# Antibody substitutions against ferrous iron transport protein A

The target was ferrous iron transport protein A from Bacillota, possibly a single domain of it.

Target sequence: MIPEEITMKSCIKRYATLDRDIHNGDGEGMGAGCRVQIISANNRGMTIQTEKCPCCHQFATISNVKRRDLTLIK

The binder was an antibody Fv, with heavy (HC) and light (LC) chains each numbered sequentially.

Starting sequences: VH: QVQLLQGGAGLLKPSETLSLTCAVYGGSISALSFSWIRQPPGKGLEWIGEINPTGETIYNPSLESRISISVDTSKNQVFLRVRFVTAADTAVYFCSGKQVGDITEPSVRIWGQGTMVTVSS VL: DIVMTQSPLSLPVTPGEPASISCRSSQSLLNRFGYNLLVWYLQKPGQAPHLLIYLVSKRHSGVPGRFSGSGSGTDFTLKISRVEVEDVGVYYCMQKLQRPYTFGQGTKLEIK

A model of the two together, with the target as the first chain:
């Protein structure tokens, strides 16, 4: 998960891995372990977008993603 | 709200390169993913490919060797190029943009007006 | 590629009467999250397609309540409870389970 001392805004443009399967309201999703980029953030959460996931072979973009769903890549 | 206006060449000879533009108004191109879809006269719809907000593309395998989709953020435009066209590439070409949704909200999809492309025989 | 097959391909109707359009996929559209990734588009004459129904049964914003979708797996149905003149056009189902995304052949709805 992303630690509370790191602001969600400071994560913009950073890469992370998904800690769990997640999907959007269209039923499009990304699997746990997929590499994602954080493309925006607000009070409700972060917007992520995957490169082509080797696990699920899809692009997916999802908003309102929480700290607990992501592990930052250093 | 976000609107898409299409432009580009309408009449081509075989072996030429098709170049189409999709201009984005009322929003930033970097917040959207884009797809191109084509429709031969009197026929159904064919998905060509897409580009996501970080610039990653995926193409229909039937066209992959001949196409590219790109963006120019400074012009707020999306492009489609199709190399080595034939009469089989004659179609109306649509661009379509998608704003991302979350688990509680569906994505919003916007379409351009379409561009007719004719490849002479 | 997943093949999408629609029936009927031509659907003449009288205003006020119901209409039903079938869509069948060559394989299940159920994804790993338990959703069937099927959408319905309407293309009115001279226009780009616009979304009617997503996730089989959910109406897109602004779509009248007379439109409903149902089905699962490989068999899906779009129903219009009372057809209005503005409903004329070509209806397409499309799968979003895997690329390339593929459409049905289209169902042309016309007023008798």
């Amino acid at each position: 998960m992303i630690p509370e001392e790191i602001t969600m805004k400071s994560c913009i443009k950073r890469y992370a891995t998904l800690d769990r399967d997640i999907h959007n309201g269209d039923g499009e999703g990304m699997g746990a372990g997929c590499r994602v980029q954080i493309i925006s953030a607000n009070n409700r959460g972060m917007t992520i977008q995957t490169e082509k996931c080797p696990c699920c072979h899809q692009f997916a973009t999802i908003s309102n993603v929480k700290r607990r769903d992501l592990t930052l890549i250093k | 709200q976000v609107q898409l206006l299409q432009g580009g060449a309408g009449l081509l000879k075989p072996s030429e390169t098709l170049s189409l533009t999709c201009a984005v108004y009322g929003g930033s191109i970097s917040a959207l993913s884009f797809s191109w879809i084509r429709q031969p006269p009197g026929k159904g719809l064919e998905w060509i490919g897409e580009i996501n907000p970080t610039g990653e593309t995926i193409y229909n395998p039937s066209l992959e060797s001949r196409i590219s989709i790109s963006v120019d953020t400074s012009k707020n435009q999306v492009f489609l190029r199709v190399r080595f066209v034939t009469a089989a590439d004659t179609a109306v070409y649509f661009c379509s943009g998608k704003q991302v949704g979350d688990i509680t909200e569906p994505s919003v999809r916007i379409w351009g007006q379409g561009t007719m492309v004719t490849v002479s025989s | 590629d997943i093949v999408m097959t629609q029936s009927p391909l031509s659907l003449p109707v009288t205003p006020g009467e119901p209409a039903s359009i079938s869509c069948r996929s060559s394989q299940s559209l159920l994804n790993r999250f338990g959703y069937n990734l099927l959408v319905w588009y309407l293309q009115k004459p001279g226009q780009a397609p616009h979304l009617l129904i997503y996730l089989v049964s959910k109406r897109h914003s602004g779509v009248p309540g007379r439109f409903s979708g149902s089905g699962s797996g490989t068999d899906f149905t779009l129903k219009i409870s009372r057809v209005e003149v503005e409903d004329v056009g070509v209806y397409y189902c499309m799968q979003k389970l895997q690329r390339p995304y593929t459409f049905g052949q289209g169902t042309k709805l016309e007023i008798k």

The target's site comprised the stretch from Asp21 to Gly31, strand residues including Ile39, Gln49 and Thr61, and loop residues including Arg44, Lys52 and Phe59. All structures and binding effects here are a prediction model's presumably reasonable guesses, and none was measured.

Trial 1. LC F33H replaced a CDR-L1 ring that lay against the target's Asp21, His23, Gly29 and Met30. The result was a large predicted loss. The model could not place the variant reliably, perhaps because the smaller, more polar histidine covered this patch poorly.

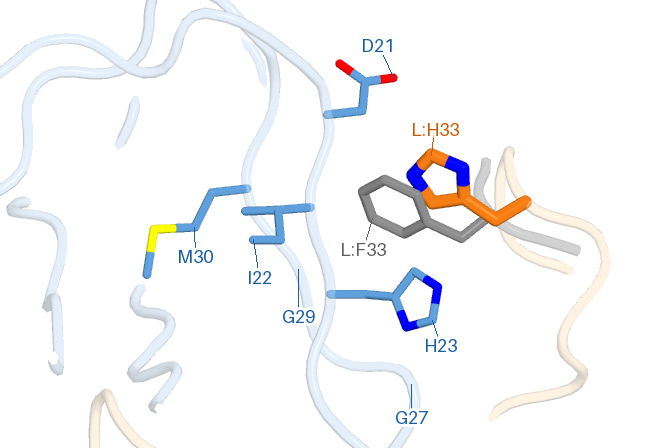
LC F33H overlaid on the earlier pose near Asp21, His23 and Met30, with the old side chain gray, the new one orange and target residues blue. These views use one predicted model apiece and draw its polar contacts as dashes; the text goes by what most predictions agree on, which may be fewer bonds.

Trial 2. HC T54I/LC Y54R changed a threonine that touched the target's Gln37 and hydrogen-bonded to Gln49, and a framework tyrosine that grazed Gly25 and Asp26. The pair gave a predicted gain and became the parent sequence. HC Ile54 rested on the target's Ile39, while LC Arg54 hydrogen-bonded to the Gly25 backbone. Either the hydrophobic contact or a positive charge near the acidic loop could have helped.

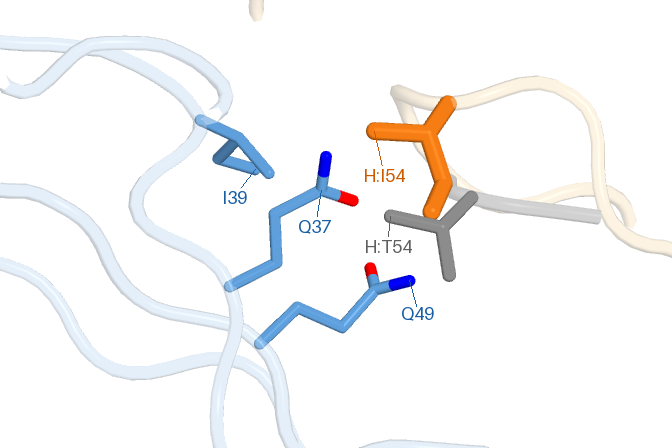
HC T54I with target Gln37, Ile39 and Gln49.

Trial 3. HC P53L replaced a CDR-H2 proline that touched the target's Ile39. This variant was more likely to bind, by the model, and became the parent sequence. Leucine kept that contact, reached Thr61 and made a backbone hydrogen bond to Gln49. Its longer side chain probably covered the strands better, and removing proline freed a backbone amide.

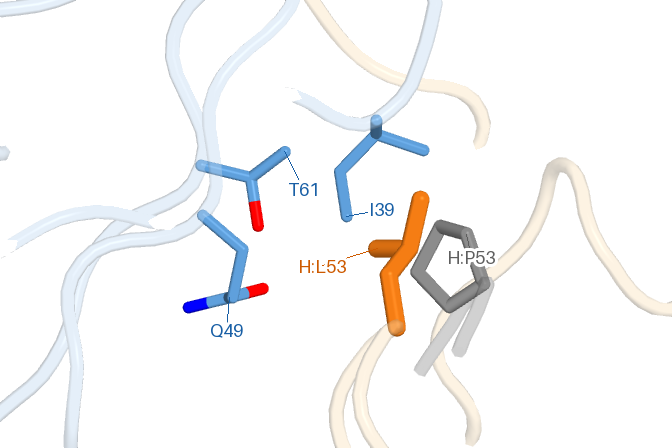
HC P53L with target Ile39, Gln49 and Thr61.

Trial 4. HC N52V/LC R99L altered an asparagine lying against the target's Gln49 and Phe59, and an arginine that hydrogen-bonded to Gln58 and touched Phe59. A predicted loss followed, so neither was kept. Valine retained both contacts, while leucine shifted toward the target's Cys56, His57 and Gln58. HC Leu53 lost its bond to Gln49, suggesting that CDR-H2 was disturbed.

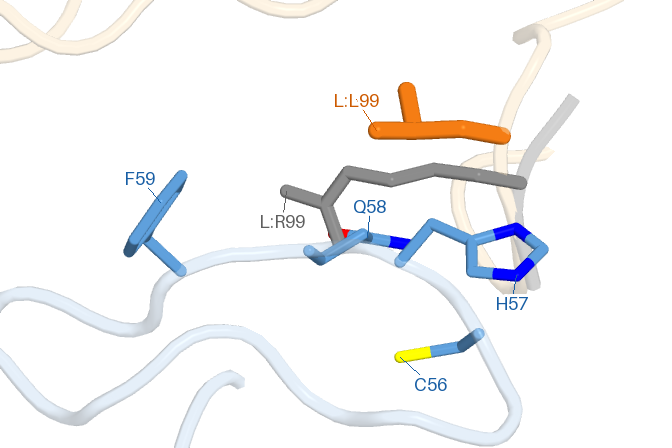
LC R99L with target Cys56, His57, Gln58 and Phe59.

Trial 5. HC L53F/LC F33W/LC L55E changed the leucine on the target's Ile39 and Thr61, the ring spanning Asp21 to Met30, and a leucine against Asp26. By the model, the variant was far less likely to bind, and it was dropped. HC Phe53 still covered the strands but lacked the bond to Gln49, LC Trp33 hydrogen-bonded to Asp21, and LC Glu55 only skimmed the loop. Ring bulk or charge repulsion from the target's Asp26 may have been responsible.

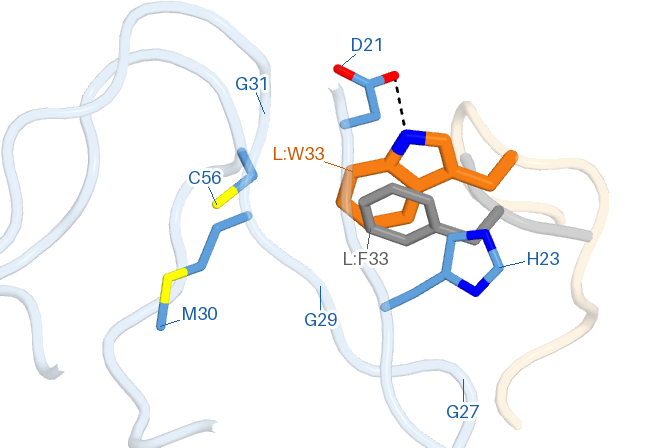
LC F33W with target Asp21, His23, Met30 and Cys56.

Trial 6. LC N31S/Y35I replaced an asparagine hydrogen-bonded to the target's Gly27 backbone and a tyrosine touching His23 and Gly27. Predicted binding was essentially unchanged, and the parent sequence stayed. Serine made no lasting contact and isoleucine touched only His23, so these two contacts with Gly27 appeared dispensable.

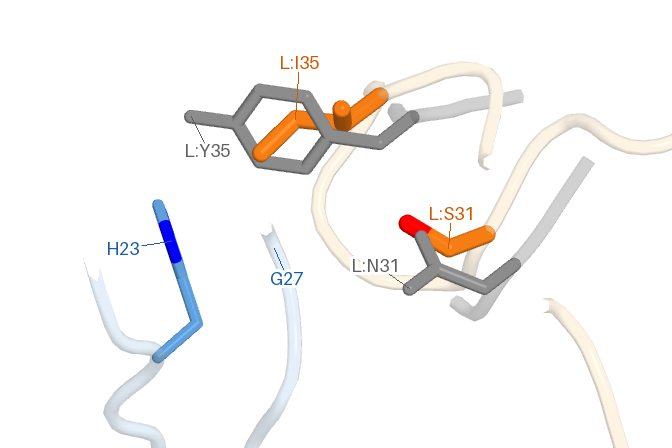
LC N31S/Y35I with target His23 and Gly27.

Trial 7. HC L53S/LC N31Y/LC R32Q removed the leucine on the target's strands, the asparagine bonded to Gly27, and an arginine salt-bridged to Asp21. The trio brought a large predicted loss and was discarded. No dependable pose emerged, leaving the cause open, although serine offers little hydrophobic surface and tyrosine could have crowded the loop.

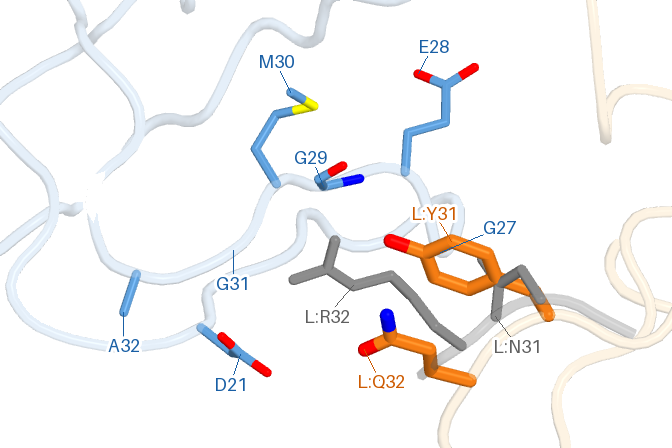
LC N31Y/R32Q overlaid on the earlier pose near target Asp21, Gly27 and Met30.

Trial 8. HC E50F substituted a glutamate that lay against the target's Phe59. The variant was less likely to bind, by the model, and was set aside. The new ring also touched Phe59, but HC Leu53 and HC Glu56 lost their hydrogen bonds to Gln49 and Lys52. Its bulk probably displaced the rest of CDR-H2.

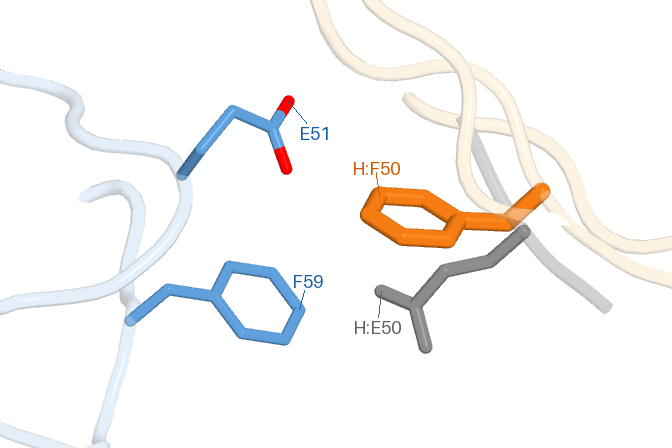
HC E50F with target Glu51 and Phe59.

Trial 9. HC K98H/HC I103E/LC R32K changed a lysine salt-bridged to the target's Glu28, an isoleucine touching Ile22, and the arginine paired with Asp21. Together they produced a large predicted gain and became the parent sequence. HC His98 hydrogen-bonded to the target's Asp26, HC Glu103 had no stable partner, and LC Lys32 merely brushed Asp21, Met30 and Gly31. With two salt bridges gone, the contacts did not readily explain the gain, and no single substitution could be credited.

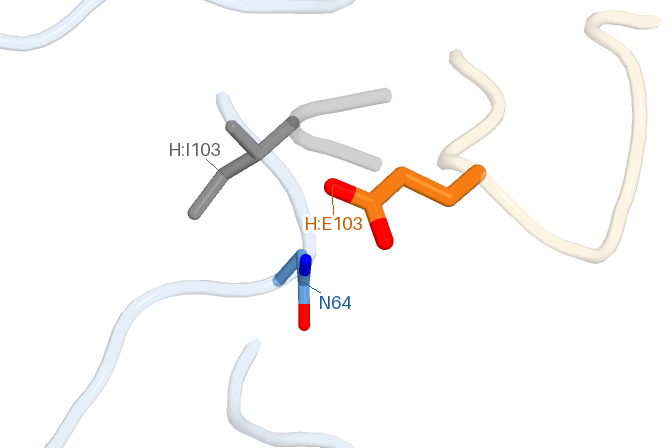
HC I103E near target Asn64, with the earlier binder overlaid on the new pose.

Trial 10. HC N52Y/LC R99Y replaced the asparagine against the target's Gln49 and Phe59, and the arginine hydrogen-bonded to Gln58 and the Phe59 backbone. The predicted loss was large, and the parent sequence stood. HC Tyr52 kept both contacts, but LC Tyr99 lay on His57 and Gln58 without either hydrogen bond. As in trial 4, HC Leu53 lost its bond to Gln49. The original polar pair seemed to fit better, though the two positions were never varied separately.

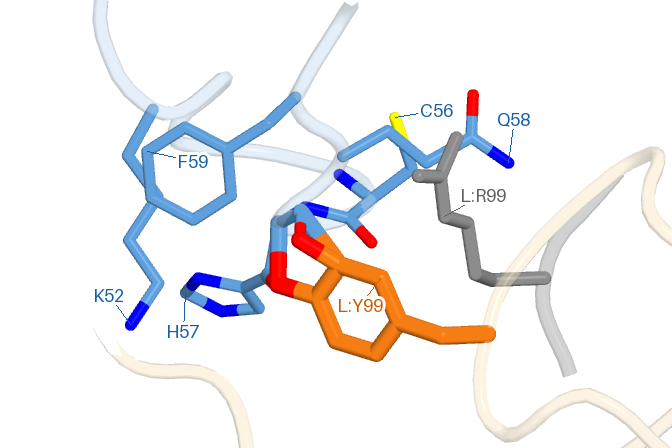
LC R99Y with target His57, Gln58 and Phe59.

Trial 11. HC E56V replaced a glutamate that touched the target's Glu51, Lys52 and Phe59 and hydrogen-bonded to the Lys52 backbone. This made the design much less likely to bind, by the model, and was not kept. Valine reached only Phe59, presumably because it was too short and had no side-chain acceptor for the hydrogen bond.

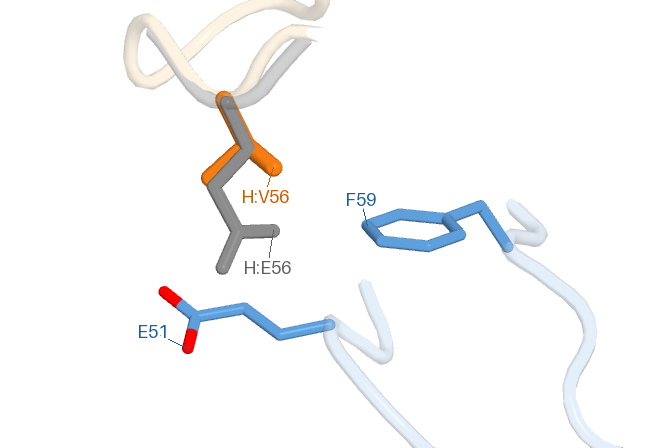
HC E56V near target Glu51 and Phe59, with the earlier binder overlaid on the new pose.

Trial 12. HC L53G/LC L55P changed the leucine covering the target's Ile39, Gln49 and Thr61, and the leucine against Asp26. A large predicted loss left the parent sequence in place. Proline still touched Asp26, and glycine kept the backbone bond to Gln49 but none of the packing. That bond alone was apparently not enough, although proline may also have strained CDR-L2.

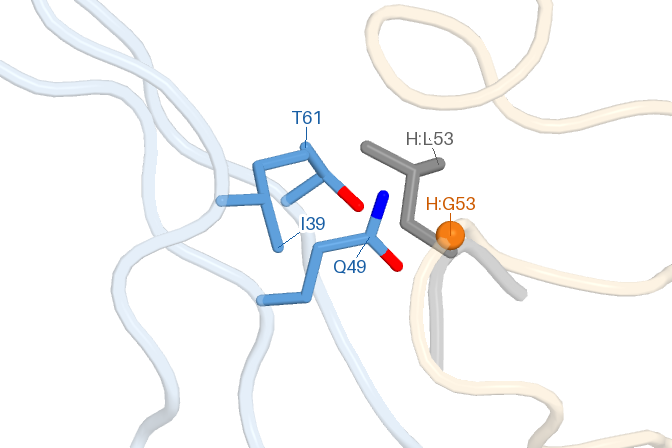
HC L53G with target Ile39, Gln49 and Thr61.

Trial 13. HC L53F/S107E altered the same heavy-chain leucine on the target's strands and a serine that grazed Asp26. The model rated the variant far less likely to bind, and it was dropped. Phenylalanine touched Ile39 and Gln49 but lost Thr61 and the hydrogen bond, while glutamate found no steady partner. As in trial 5, a bulky ring and an added acid near the target's Asp26 were both plausible causes.

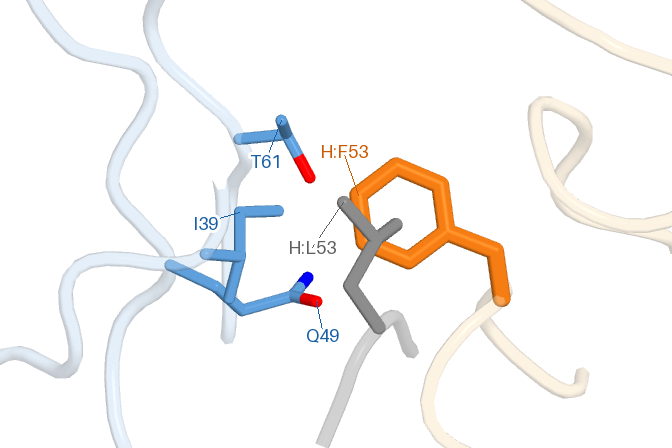
HC L53F with target Ile39, Gln49 and Thr61.

Trial 14. HC L53I/LC L37T replaced the leucine on the target's Ile39, Gln49 and Thr61, and another that touched Gly27. The outcome was a predicted loss, and neither was retained. Isoleucine reached only Ile39, and threonine made no persistent contact. Branching next to the backbone may have suited the strands less well, but the lost Gly27 contact could also have mattered.

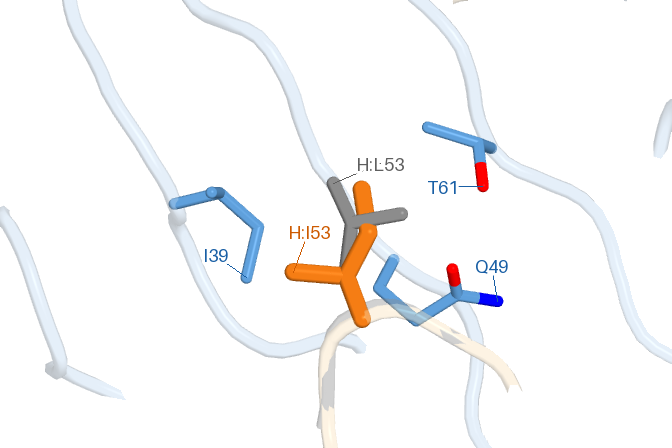
HC L53I with target Ile39, Gln49 and Thr61.

Trial 15. HC D102I/LC Q98M changed an aspartate that salt-bridged to the target's Arg44 and touched Asn64, and a glutamine that skimmed Gln58. The pair was discarded after a large predicted loss. Isoleucine only grazed Gly25 and Ser63, and methionine held no regular contact. Since the glutamine had touched so little, the missing salt bridge was the likelier cause.

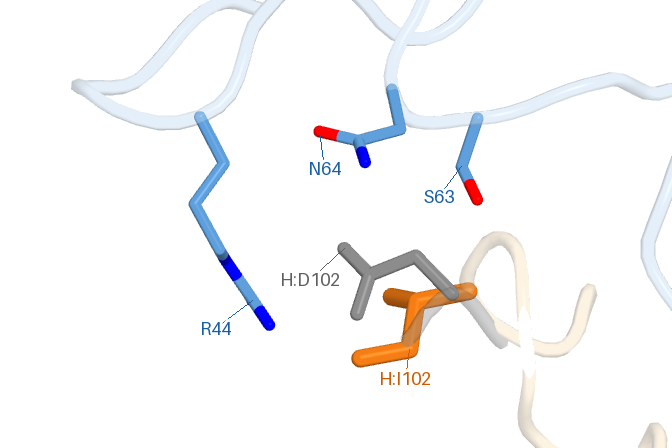
HC D102I with target Arg44, Ser63 and Asn64.

The best design came from trial 9 and carried HC P53L/T54I/K98H/I103E and LC R32K/Y54R. It had a confidently modelled interface and a large predicted gain over the start.

Final sequences: VH: QVQLLQGGAGLLKPSETLSLTCAVYGGSISALSFSWIRQPPGKGLEWIGEINLIGETIYNPSLESRISISVDTSKNQVFLRVRFVTAADTAVYFCSGHQVGDETEPSVRIWGQGTMVTVSS VL: DIVMTQSPLSLPVTPGEPASISCRSSQSLLNKFGYNLLVWYLQKPGQAPHLLIRLVSKRHSGVPGRFSGSGSGTDFTLKISRVEVEDVGVYYCMQKLQRPYTFGQGTKLEIK

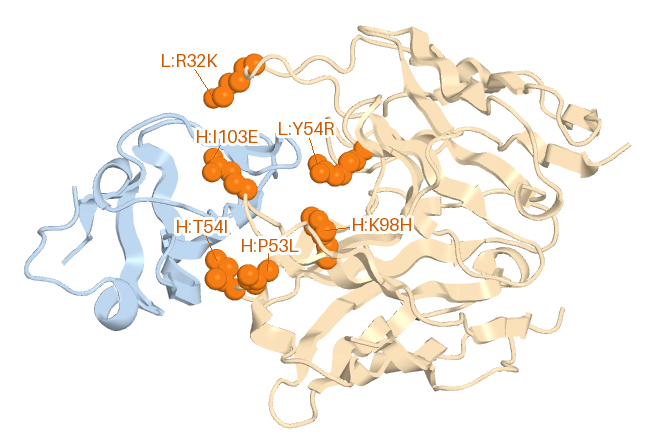
The final complex, with the target pale blue, the binder pale orange and side chains differing from the start as orange spheres.

Against this target, the predictions favored leucine at HC 53 over the target's Ile39, Gln49 and Thr61, phenylalanine at LC 33 over Asp21 and His23, and glutamate at HC 56 reaching the Lys52 backbone. With less direct support, they favored HC Asp102 facing Arg44, and HC Asn52 and LC Arg99 around Phe59. Isoleucine at HC 54 and hydrogen-bond donors near the target's Gly25 and Asp26 (LC Arg54, HC His98) accompanied predicted gains but were never isolated. The predictions disfavored a bulky ring at HC 50, histidine at LC 33 and valine at HC 56. Variants that added acids near Asp26 or replaced HC Leu53 also fared worse in the model, though always with other substitutions present.